# A nanobody against a Brevundimonas phage tail assembly protein

The surface covered by this nanobody, on a phage tail assembly protein from Brevundimonas, was largely helical. It combined small and nonpolar side chains with scattered charges, and extended onto a loop and a strand near the target's N-terminus. Structures and binding effects alike were predicted by computer, and none was measured in a laboratory.

Target sequence: MSDTELQSGDDEAPAFERGVDDNGRAWVKVPLQRPLQRADNKYDHVIVRAPLGSDYQGTSLSAIHQADYNALCVVIPRITEPVIHKQDLQRMPSDDLAMISGEVVAFLYTRAQRRQLGLTE

Starting nanobody: QVQLVESGGGLVQSGDSLRLSCTASGRTLIIINMGWYRQAPGKRRELVADIQLFGGTIYADSVKGRFTISRDNTKDTVYLQMNSLKPEDTAVYYCNALSLDTLRYYWGKGTQVTVSS

Modelled complex:
Amino acid sequence: MSDTELQSGDDEAPAFERGVDDNGRAWVKVPLQRPLQRADNKYDHVIVRAPLGSDYQGTSLSAIHQADYNALCVVIPRITEPVIHKQDLQRMPSDDLAMISGEVVAFLYTRAQRRQLGLTE
Amino acid sequence: QVQLVESGGGLVQSGDSLRLSCTASGRTLIIINMGWYRQAPGKRRELVADIQLFGGTIYADSVKGRFTISRDNTKDTVYLQMNSLKPEDTAVYYCNALSLDTLRYYWGKGTQVTVSS
């Protein structure tokens, strides 16, 4: 029994490309393990935009925090480019779903809210 | 700098259990999600389980019902309880975390899990 490390590295993974559009809406470019197929195009990534209040209609912030599949199926199609439809989510590798879900949750927090969670040390 | 350190791997027999742990250290203030990925020889690294800041979980289909992910936010530590282990679970298991402060993903060095028949 041993806990063998495969390599000695301490570098973080490359940061995902992020930005803010002309209307001030934050976005992140998320690479996909399984490319989206759209007609003659394959997309190795998707743009995920910060949800607006209307993007949550029919679900809740609490459900998104819980990674509730039905909540993700409501919100993700409204905030992704190319659009990730429910049928895509049904076939999506859990890898891609986890990455997108994490980014959606990250958009819920401002700097002030992070301080209120007491994680300033 | 955020460092992730895994522990708990080893050699076990089919049907046994193992518990992995991973602790984030450094200047991280908030970890959004933490998770476990695995890579078997000749295969792509794949998600095993992921857990969000407030407890939401995502599991690979191949481990549902056998593996349980949990986290302790006061220690920035994630755990993977692996029950009913199969030879197919043999892999290097990597811890992963998304930092809200840096918006970057961090990876551990991995811990070997070997399940003999």

Numbering is sequential along each chain and follows no antibody scheme. The binder's three variable loops, CDR1, CDR2 and CDR3, all reached the target, as did its framework residues Arg44 and Leu47. Each variant was made from the current lead, the best design up to that point, and compared with it.

## Tyrosine in place of Asn96

The binder's Asn96, in CDR3, only grazed target Met99. Predicted affinity was essentially unchanged with tyrosine, and the starting design remained the lead. The ring rested against Met99, but binder Gln52 lost its hydrogen bond to target Ser101, so gain and loss may have cancelled.

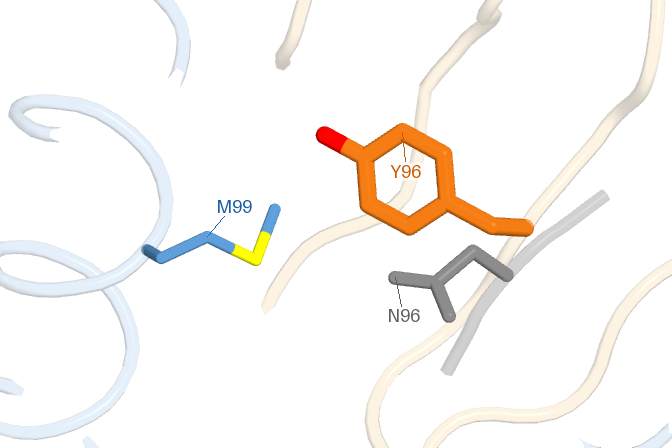
Tyrosine in place of Asn96 beside target Met99, with the old side chain gray, the new one orange and the target blue. In every panel, a dashed line is a polar contact in that particular model; the text follows the consensus of the predictions, so the two can differ.

## Histidine in place of Phe54

In CDR2, Phe54 lay against target His65. Computed binding went up with histidine, and this variant became the current lead. His54 kept that contact and added a backbone hydrogen bond to target Gln66. A smaller, more polar ring probably suited these polar neighbours better.

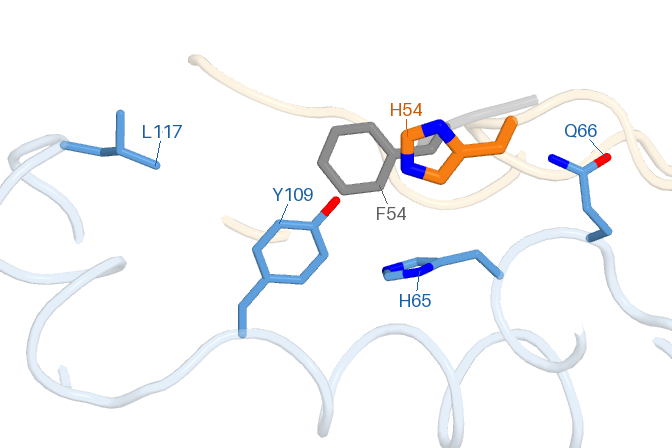
Histidine in place of Phe54, with target His65, Gln66, Tyr109 and Leu117.

## Proline in place of Ile32

Ile32 of CDR1 covered target Gly102, Val105, Ala106 and Tyr109. Predicted affinity fell sharply, and the substitution was set aside. The binder could no longer be placed reliably. Proline is shorter and restricts the backbone, so in this setting it may have left the nonpolar patch poorly covered.

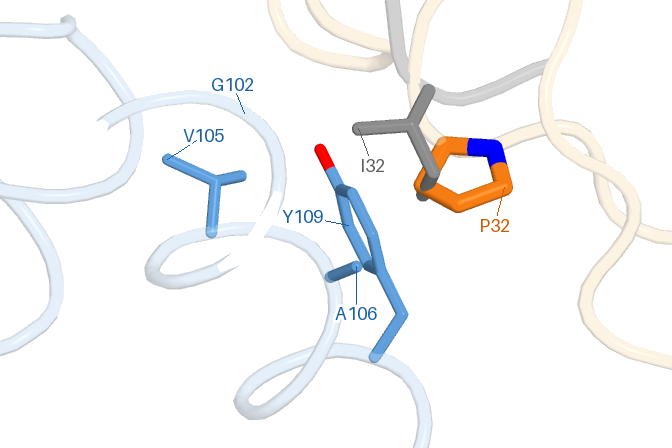
Proline in place of Ile32, with target Gly102, Val105, Ala106 and Tyr109.

## Tyrosine in place of Leu29 and Leu100, histidine in place of Asp101, alanine in place of Leu103

In the current lead, Leu29 of CDR1 had no stable contact. In CDR3, Leu100 touched target Tyr109 and Leu119, and Asp101 also met Leu119. Leu103 lay against target Arg18 and Arg114, with a backbone hydrogen bond to Arg18.

This set was expected to reduce affinity greatly and was dropped. No dependable binding arrangement emerged, and no single substitution could be blamed.

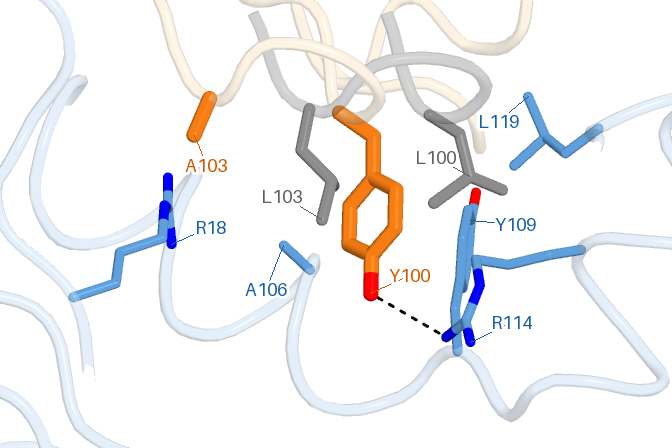
Tyrosine in place of Leu100 and alanine in place of Leu103, with target Arg18, Tyr109, Arg114 and Leu119.

## Serine in place of Leu98

Leu98, in CDR3, sat against target Gly102. With serine, predicted affinity was much lower, and leucine stayed. The binder's placement became uncertain. Glycine leaves a helix surface exposed, and a small polar residue may have covered it poorly or given the binder's loop less support.

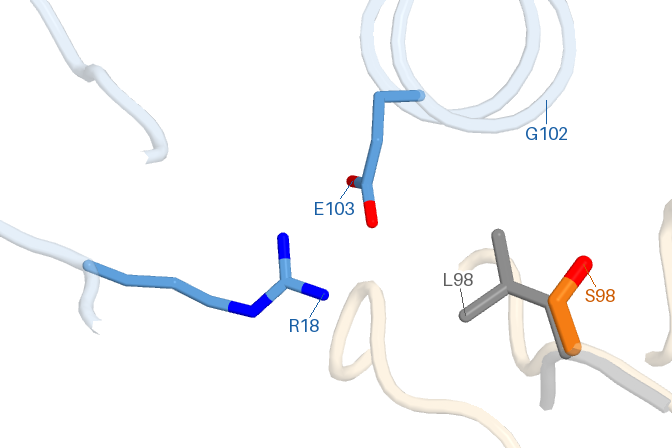
Serine in place of Leu98, overlaid on the lead's pose, with target Arg18, Gly102 and Glu103.

## Proline in place of Ile32, alanine in place of Asn33, leucine in place of Asp50, methionine in place of Gln52

In CDR1, Ile32 still covered its nonpolar patch, and Asn33 brushed target Ala98 and Gly102. In CDR2, Asp50 lay against Ala98, and Gln52 hydrogen-bonded to target Ser101.

Predicted affinity increased, and all four substitutions entered the current lead. Pro32 contacted Ala106 and Tyr109, while Met52 spread across target Ala67, Ser101, Gly102 and Val105. Leu50 met Ala98, as binder Leu47 now did too. Ala33 only skimmed Gly102, and binder Leu98 lost its close contact there.

Methionine apparently covered the ground that proline vacated, which could explain why proline was tolerated here but not alone. Removing a charge beside Ala98 may also have helped, although the individual contributions were not separated.

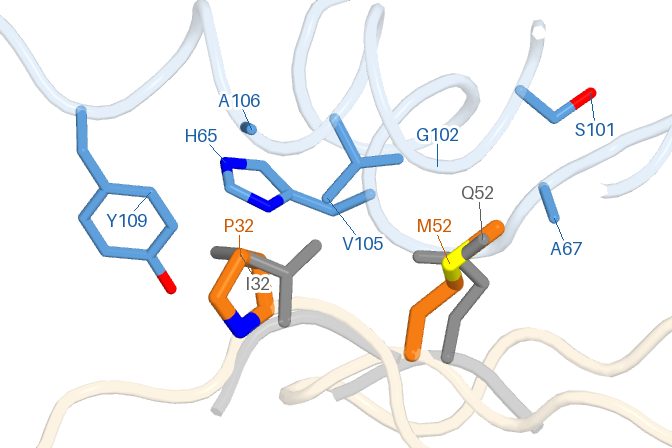
Methionine in place of Gln52 and proline in place of Ile32, with target Ala67, Ser101, Gly102, Val105, Ala106 and Tyr109.

## Tyrosine in place of Leu103

Leu103 of CDR3 leaned on target Arg18 and hydrogen-bonded to it through the backbone. Computed binding went down, so leucine was retained. Tyrosine preserved both interactions, and the contacts did not explain the decline.

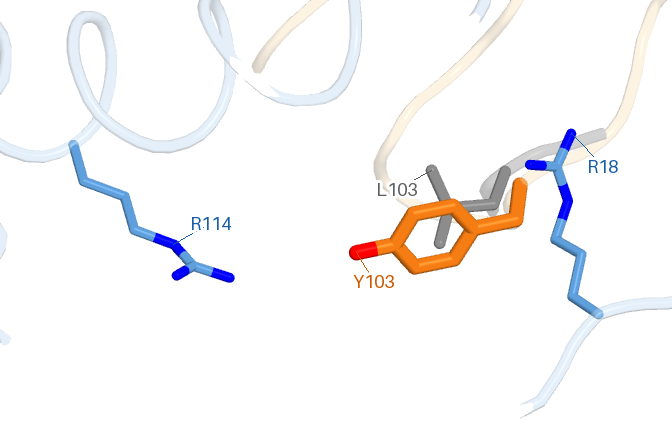
Tyrosine in place of Leu103, with target Arg18 and Arg114.

## Threonine in place of Gly56

Gly56, in CDR2, lightly touched target His65, Gln66 and Ala67. Threonine was expected to reduce affinity severely and was not kept. The complex had no reliable arrangement, perhaps because a branched side chain lacked room or the loop needed a backbone shape that favors glycine.

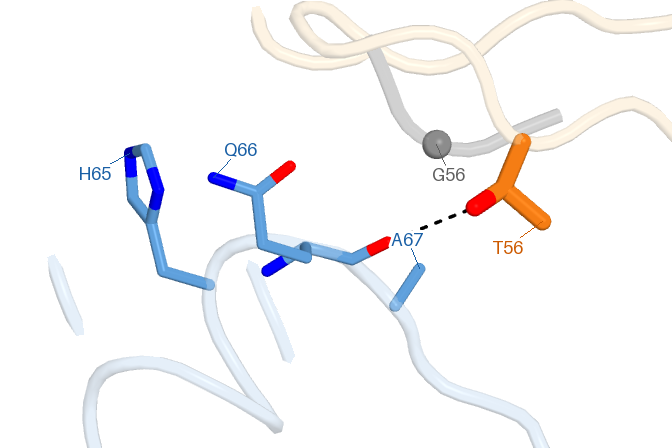
Threonine in place of Gly56, with target His65, Gln66 and Ala67.

## Threonine in place of Gly55

The neighbouring Gly55 made only faint contact with target Gln66. Predicted affinity was lower, and the lead stood. Thr55 formed a hydrogen bond to Gln66, but binder Arg44 lost the salt bridge it made in the lead with target Asp95. The local gain may have come at the cost of a shift in the whole binder.

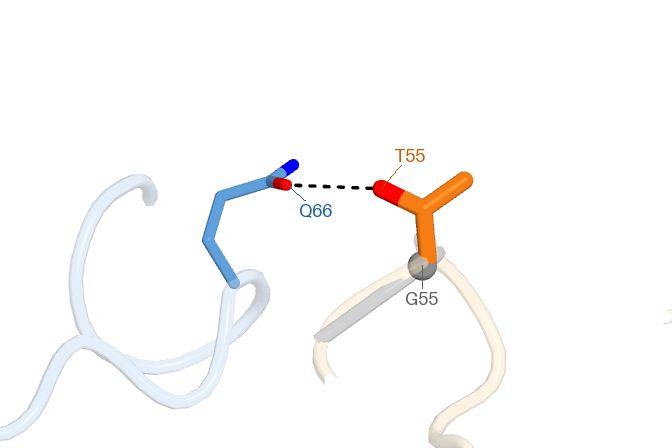
Threonine in place of Gly55, beside target Gln66.

## Glutamine in place of Met52, isoleucine in place of Leu53, phenylalanine in place of His54, leucine in place of Gly56

In CDR2, Met52 spanned target Ala67, Ser101, Gly102 and Val105, and Leu53 touched target Tyr109. His54 retained its contacts with target His65 and Gln66 and by now hydrogen-bonded to Tyr109 as well. Gly56 skimmed His65 through Ala67.

Computed binding went far down, and the set was discarded. The binder found no convincing position. Losing Gly56 might have been enough, given the threonine variant, but the other substitutions could have contributed.

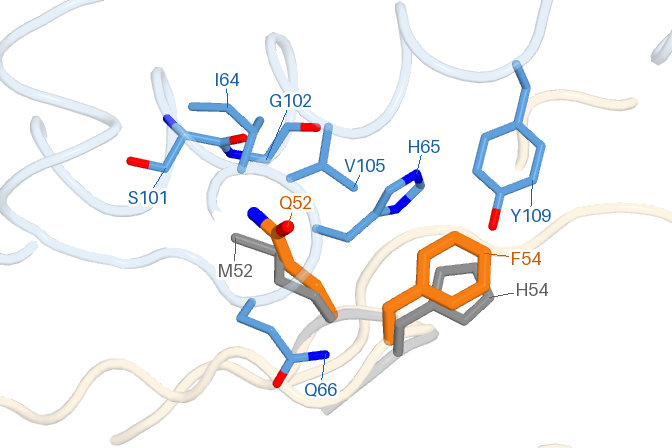
Glutamine in place of Met52 and phenylalanine in place of His54, overlaid on the lead's pose, with target His65, Gln66, Ser101, Val105 and Tyr109.

## Valine in place of Pro32, tyrosine in place of Thr57 and Leu98, leucine in place of Asp101

Pro32 of CDR1 contacted target Ala106 and Tyr109, and Thr57 of CDR2 grazed target Gln66 and Ala67. In CDR3, Leu98 brushed target Arg18, Gly102, Glu103 and Ala106, while Asp101 had no lasting partner.

Predicted affinity decreased steeply, leaving the lead unchanged. Val32 moved to target Gly102 and Val105, Tyr98 hydrogen-bonded to Arg18 and Glu103, and Tyr57 and Leu101 made little or no contact. Despite some gains elsewhere, the binder lost the Arg44 salt bridge, the Leu47 contact with target Ala98 and the Met52 contact with Gly102. The new hydrogen bonds apparently did not repay this disturbance.

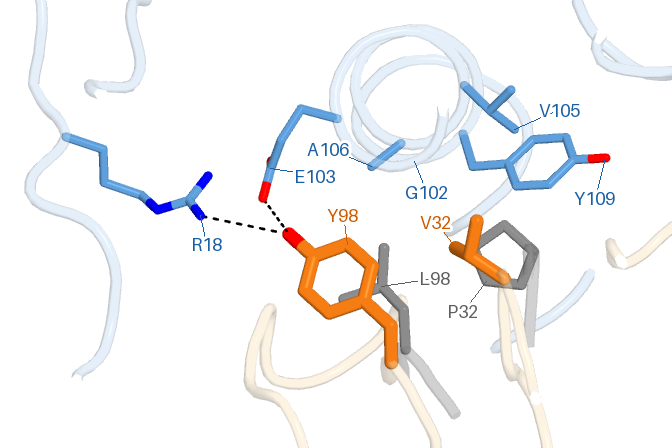
Tyrosine in place of Leu98 and valine in place of Pro32, with target Arg18, Gly102, Glu103 and Val105.

## Glutamate in place of His54

His54 of CDR2 lay against target His65 and hydrogen-bonded to target Tyr109 and, through the backbone, to Gln66. Glutamate was expected to enhance affinity, and the variant became the current lead. Glu54 kept the His65 and Gln66 interactions but lost the bond to Tyr109. The contacts alone did not explain the gain, though a carboxylate may suit the neighbouring histidine.

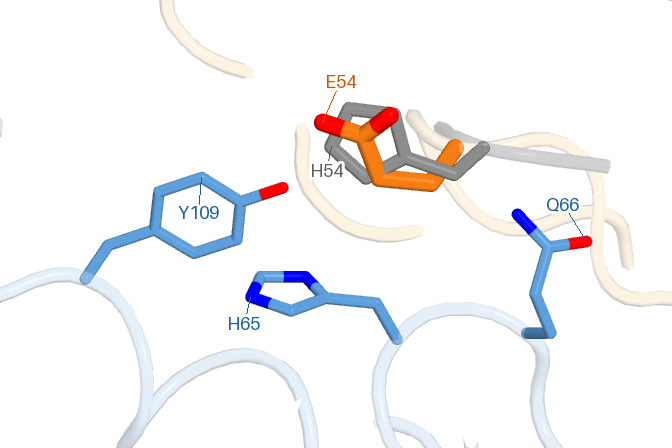
Glutamate in place of His54, with target His65, Gln66 and Tyr109.

## Threonine in place of Tyr106

Tyr106, in CDR3, rested on Glu12 of the target's N-terminal loop. Computed binding went down with threonine, and tyrosine stayed. Thr106 held no stable contact, probably because it was too short, and a new contact between binder Ile30 and target Tyr109 did not compensate.

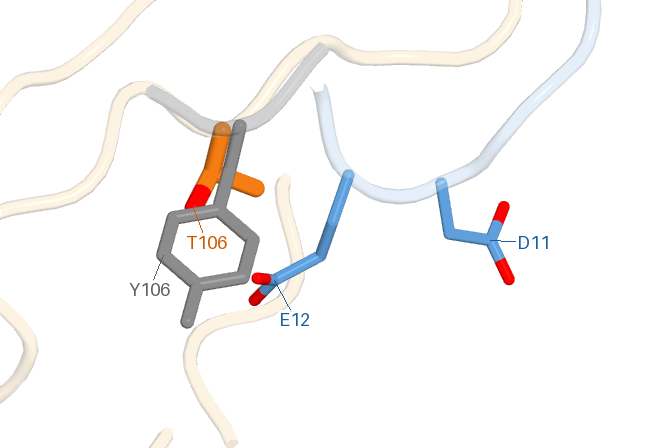
Threonine in place of Tyr106, with target Asp11 and Glu12.

## Proline in place of Tyr106

This substitution also removed the ring that lay against target Glu12. Predicted affinity was far lower, and the lead was kept. No trustworthy pose was found. Besides lacking reach, proline has no backbone NH and may have distorted the end of CDR3.

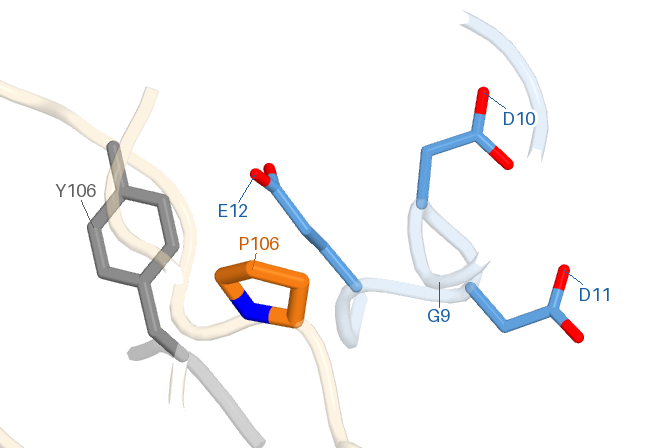
Proline in place of Tyr106, overlaid on the lead's pose, with target Gly9, Asp10, Asp11 and Glu12.

## Asparagine in place of Gly56

Gly56 still sat lightly against target His65, Gln66 and Ala67. Asparagine brought a large decrease in predicted affinity and was rejected. The binder's position was again unresolved. Asparagine can often adopt glycine-like backbone angles, so lack of space may have been part of the problem.

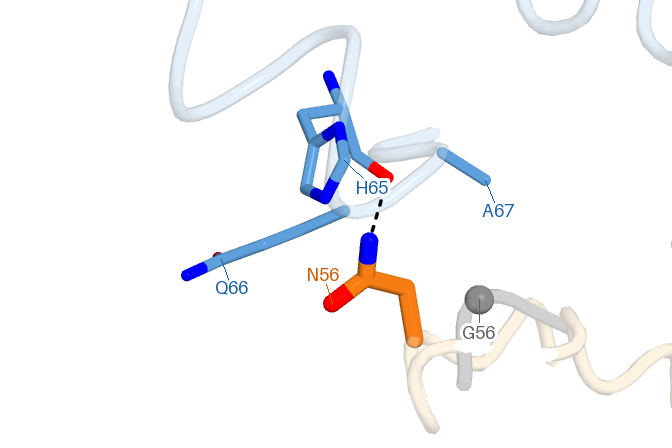
Asparagine in place of Gly56, with target His65, Gln66 and Ala67.

## Serine in place of Thr28, glutamine in place of Met52, isoleucine in place of Leu53, phenylalanine in place of Glu54

Thr28 of CDR1 had no regular partner. In CDR2, Met52 covered target Ala67, Ser101, Gly102 and Val105, Leu53 met target Tyr109, and Glu54 engaged target His65 and Gln66.

Computed binding dropped heavily, and none of these was carried forward. Ser28 grazed target Thr120, and Ile53 still met Tyr109. Gln52 kept Val105 and hydrogen-bonded to the Ser101 backbone, but gave up Ala67 and Gly102. Phe54 touched His65 and Tyr109 and retained the backbone bond to Gln66, so that bond did not require a polar side chain. Binder Gly56 and Leu100 also gained contacts. Reduced nonpolar coverage at 52 and the return of phenylalanine at 54 were plausible causes, though neither was isolated here.

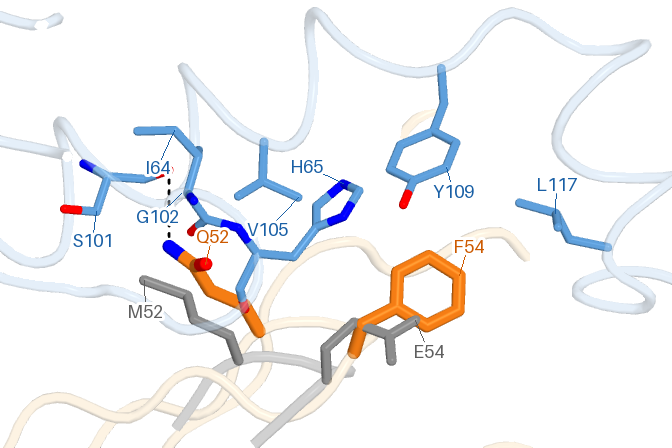
Glutamine in place of Met52 and phenylalanine in place of Glu54, with target His65, Ser101, Gly102, Val105 and Tyr109.

## Phenylalanine in place of Tyr105

Tyr105 of CDR3 lay against target Phe16 and Met99 and hydrogen-bonded to target Glu103. Removing its hydroxyl made predicted affinity much lower, so tyrosine remained. The ring kept both nonpolar contacts, but the hydrogen bond vanished. Binder Tyr37 and Trp107 reached Met99, and Leu98 replaced Met52 against target Gly102. The lost bond was the likeliest cause, since a carboxylate at an interface is costly to leave unpaired.

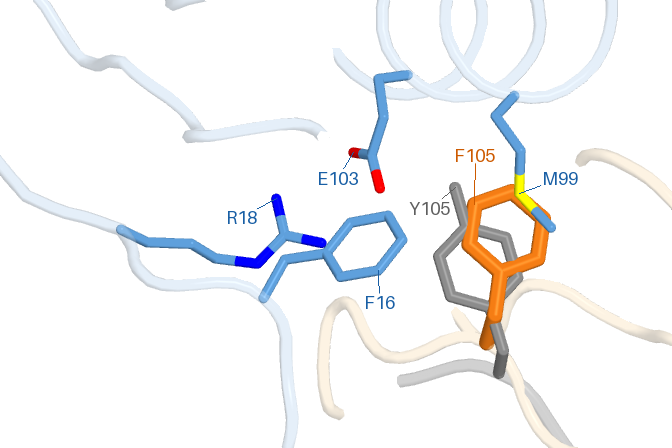
Phenylalanine in place of Tyr105, with target Phe16, Arg18, Met99 and Glu103.

## Proline in place of Gly56

Here the slight contact of Gly56 with target His65 through Ala67 was exchanged for a rigid ring. Predicted affinity decreased greatly, and glycine stayed. As with the other replacements at this position, no reliable complex emerged, consistent with a tight turn that had little room for a side chain.

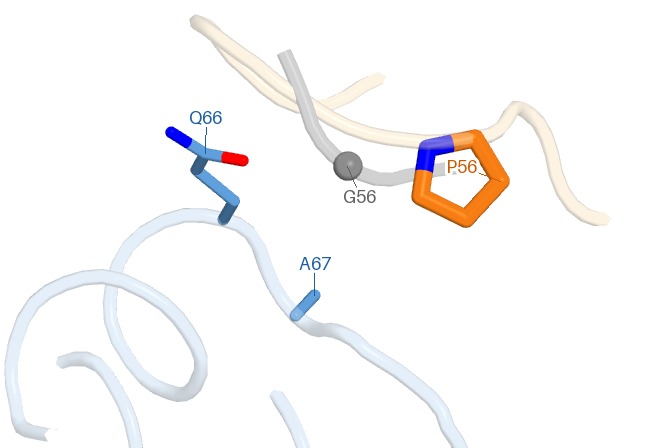
Proline in place of Gly56, with target Gln66 and Ala67.

## The final design

The best design was the variant that introduced Glu54. It also carried Pro32, Ala33, Leu50 and Met52. Its predicted affinity was far higher than the starting design's, and its interface was modelled with confidence.

Final nanobody: QVQLVESGGGLVQSGDSLRLSCTASGRTLIIPAMGWYRQAPGKRRELVALIMLEGGTIYADSVKGRFTISRDNTKDTVYLQMNSLKPEDTAVYYCNALSLDTLRYYWGKGTQVTVSS

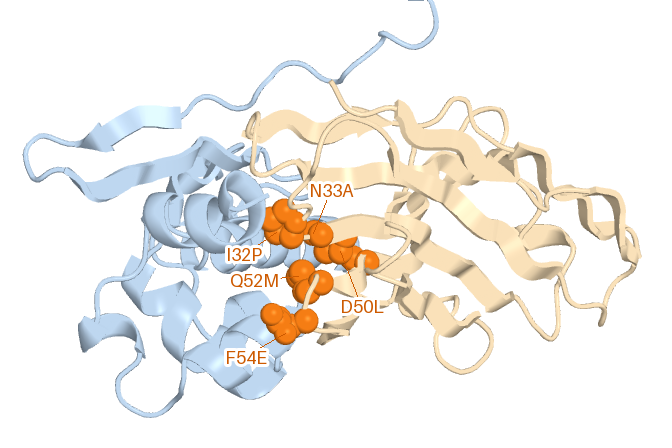
The whole final complex, with the target pale blue, the binder pale orange and the side chains that differ from the start as orange spheres.

## What this target wants from a binder

The predictions favored nonpolar coverage of the target helix around Ala98, Gly102, Val105 and Ala106, and of nearby Tyr109. Binder Leu47, Leu50, Met52, Pro32, Leu53 and Leu100 supplied it, with proline favored only alongside its companion substitutions. Beside target His65, position 54 did best with a polar residue, glutamate ahead of histidine and histidine ahead of phenylalanine.

In CDR3, the predictions favored Tyr105, with its ring on target Phe16 and Met99 and its hydroxyl on Glu103. They also preferred Tyr106 against target Glu12 and leucine at 98 and 103. Modelled salt bridges joined binder Arg44, Asp101 and Arg104 to target Asp95, Arg114 and Glu12 respectively, though none was tested by a substitution of its own.

The changes to avoid, on these predictions, were replacing Gly56, putting threonine at 55, shrinking Leu98 or Tyr106, and removing the Tyr105 hydroxyl. A new hydrogen bond was a poor trade when established contacts elsewhere were lost with it.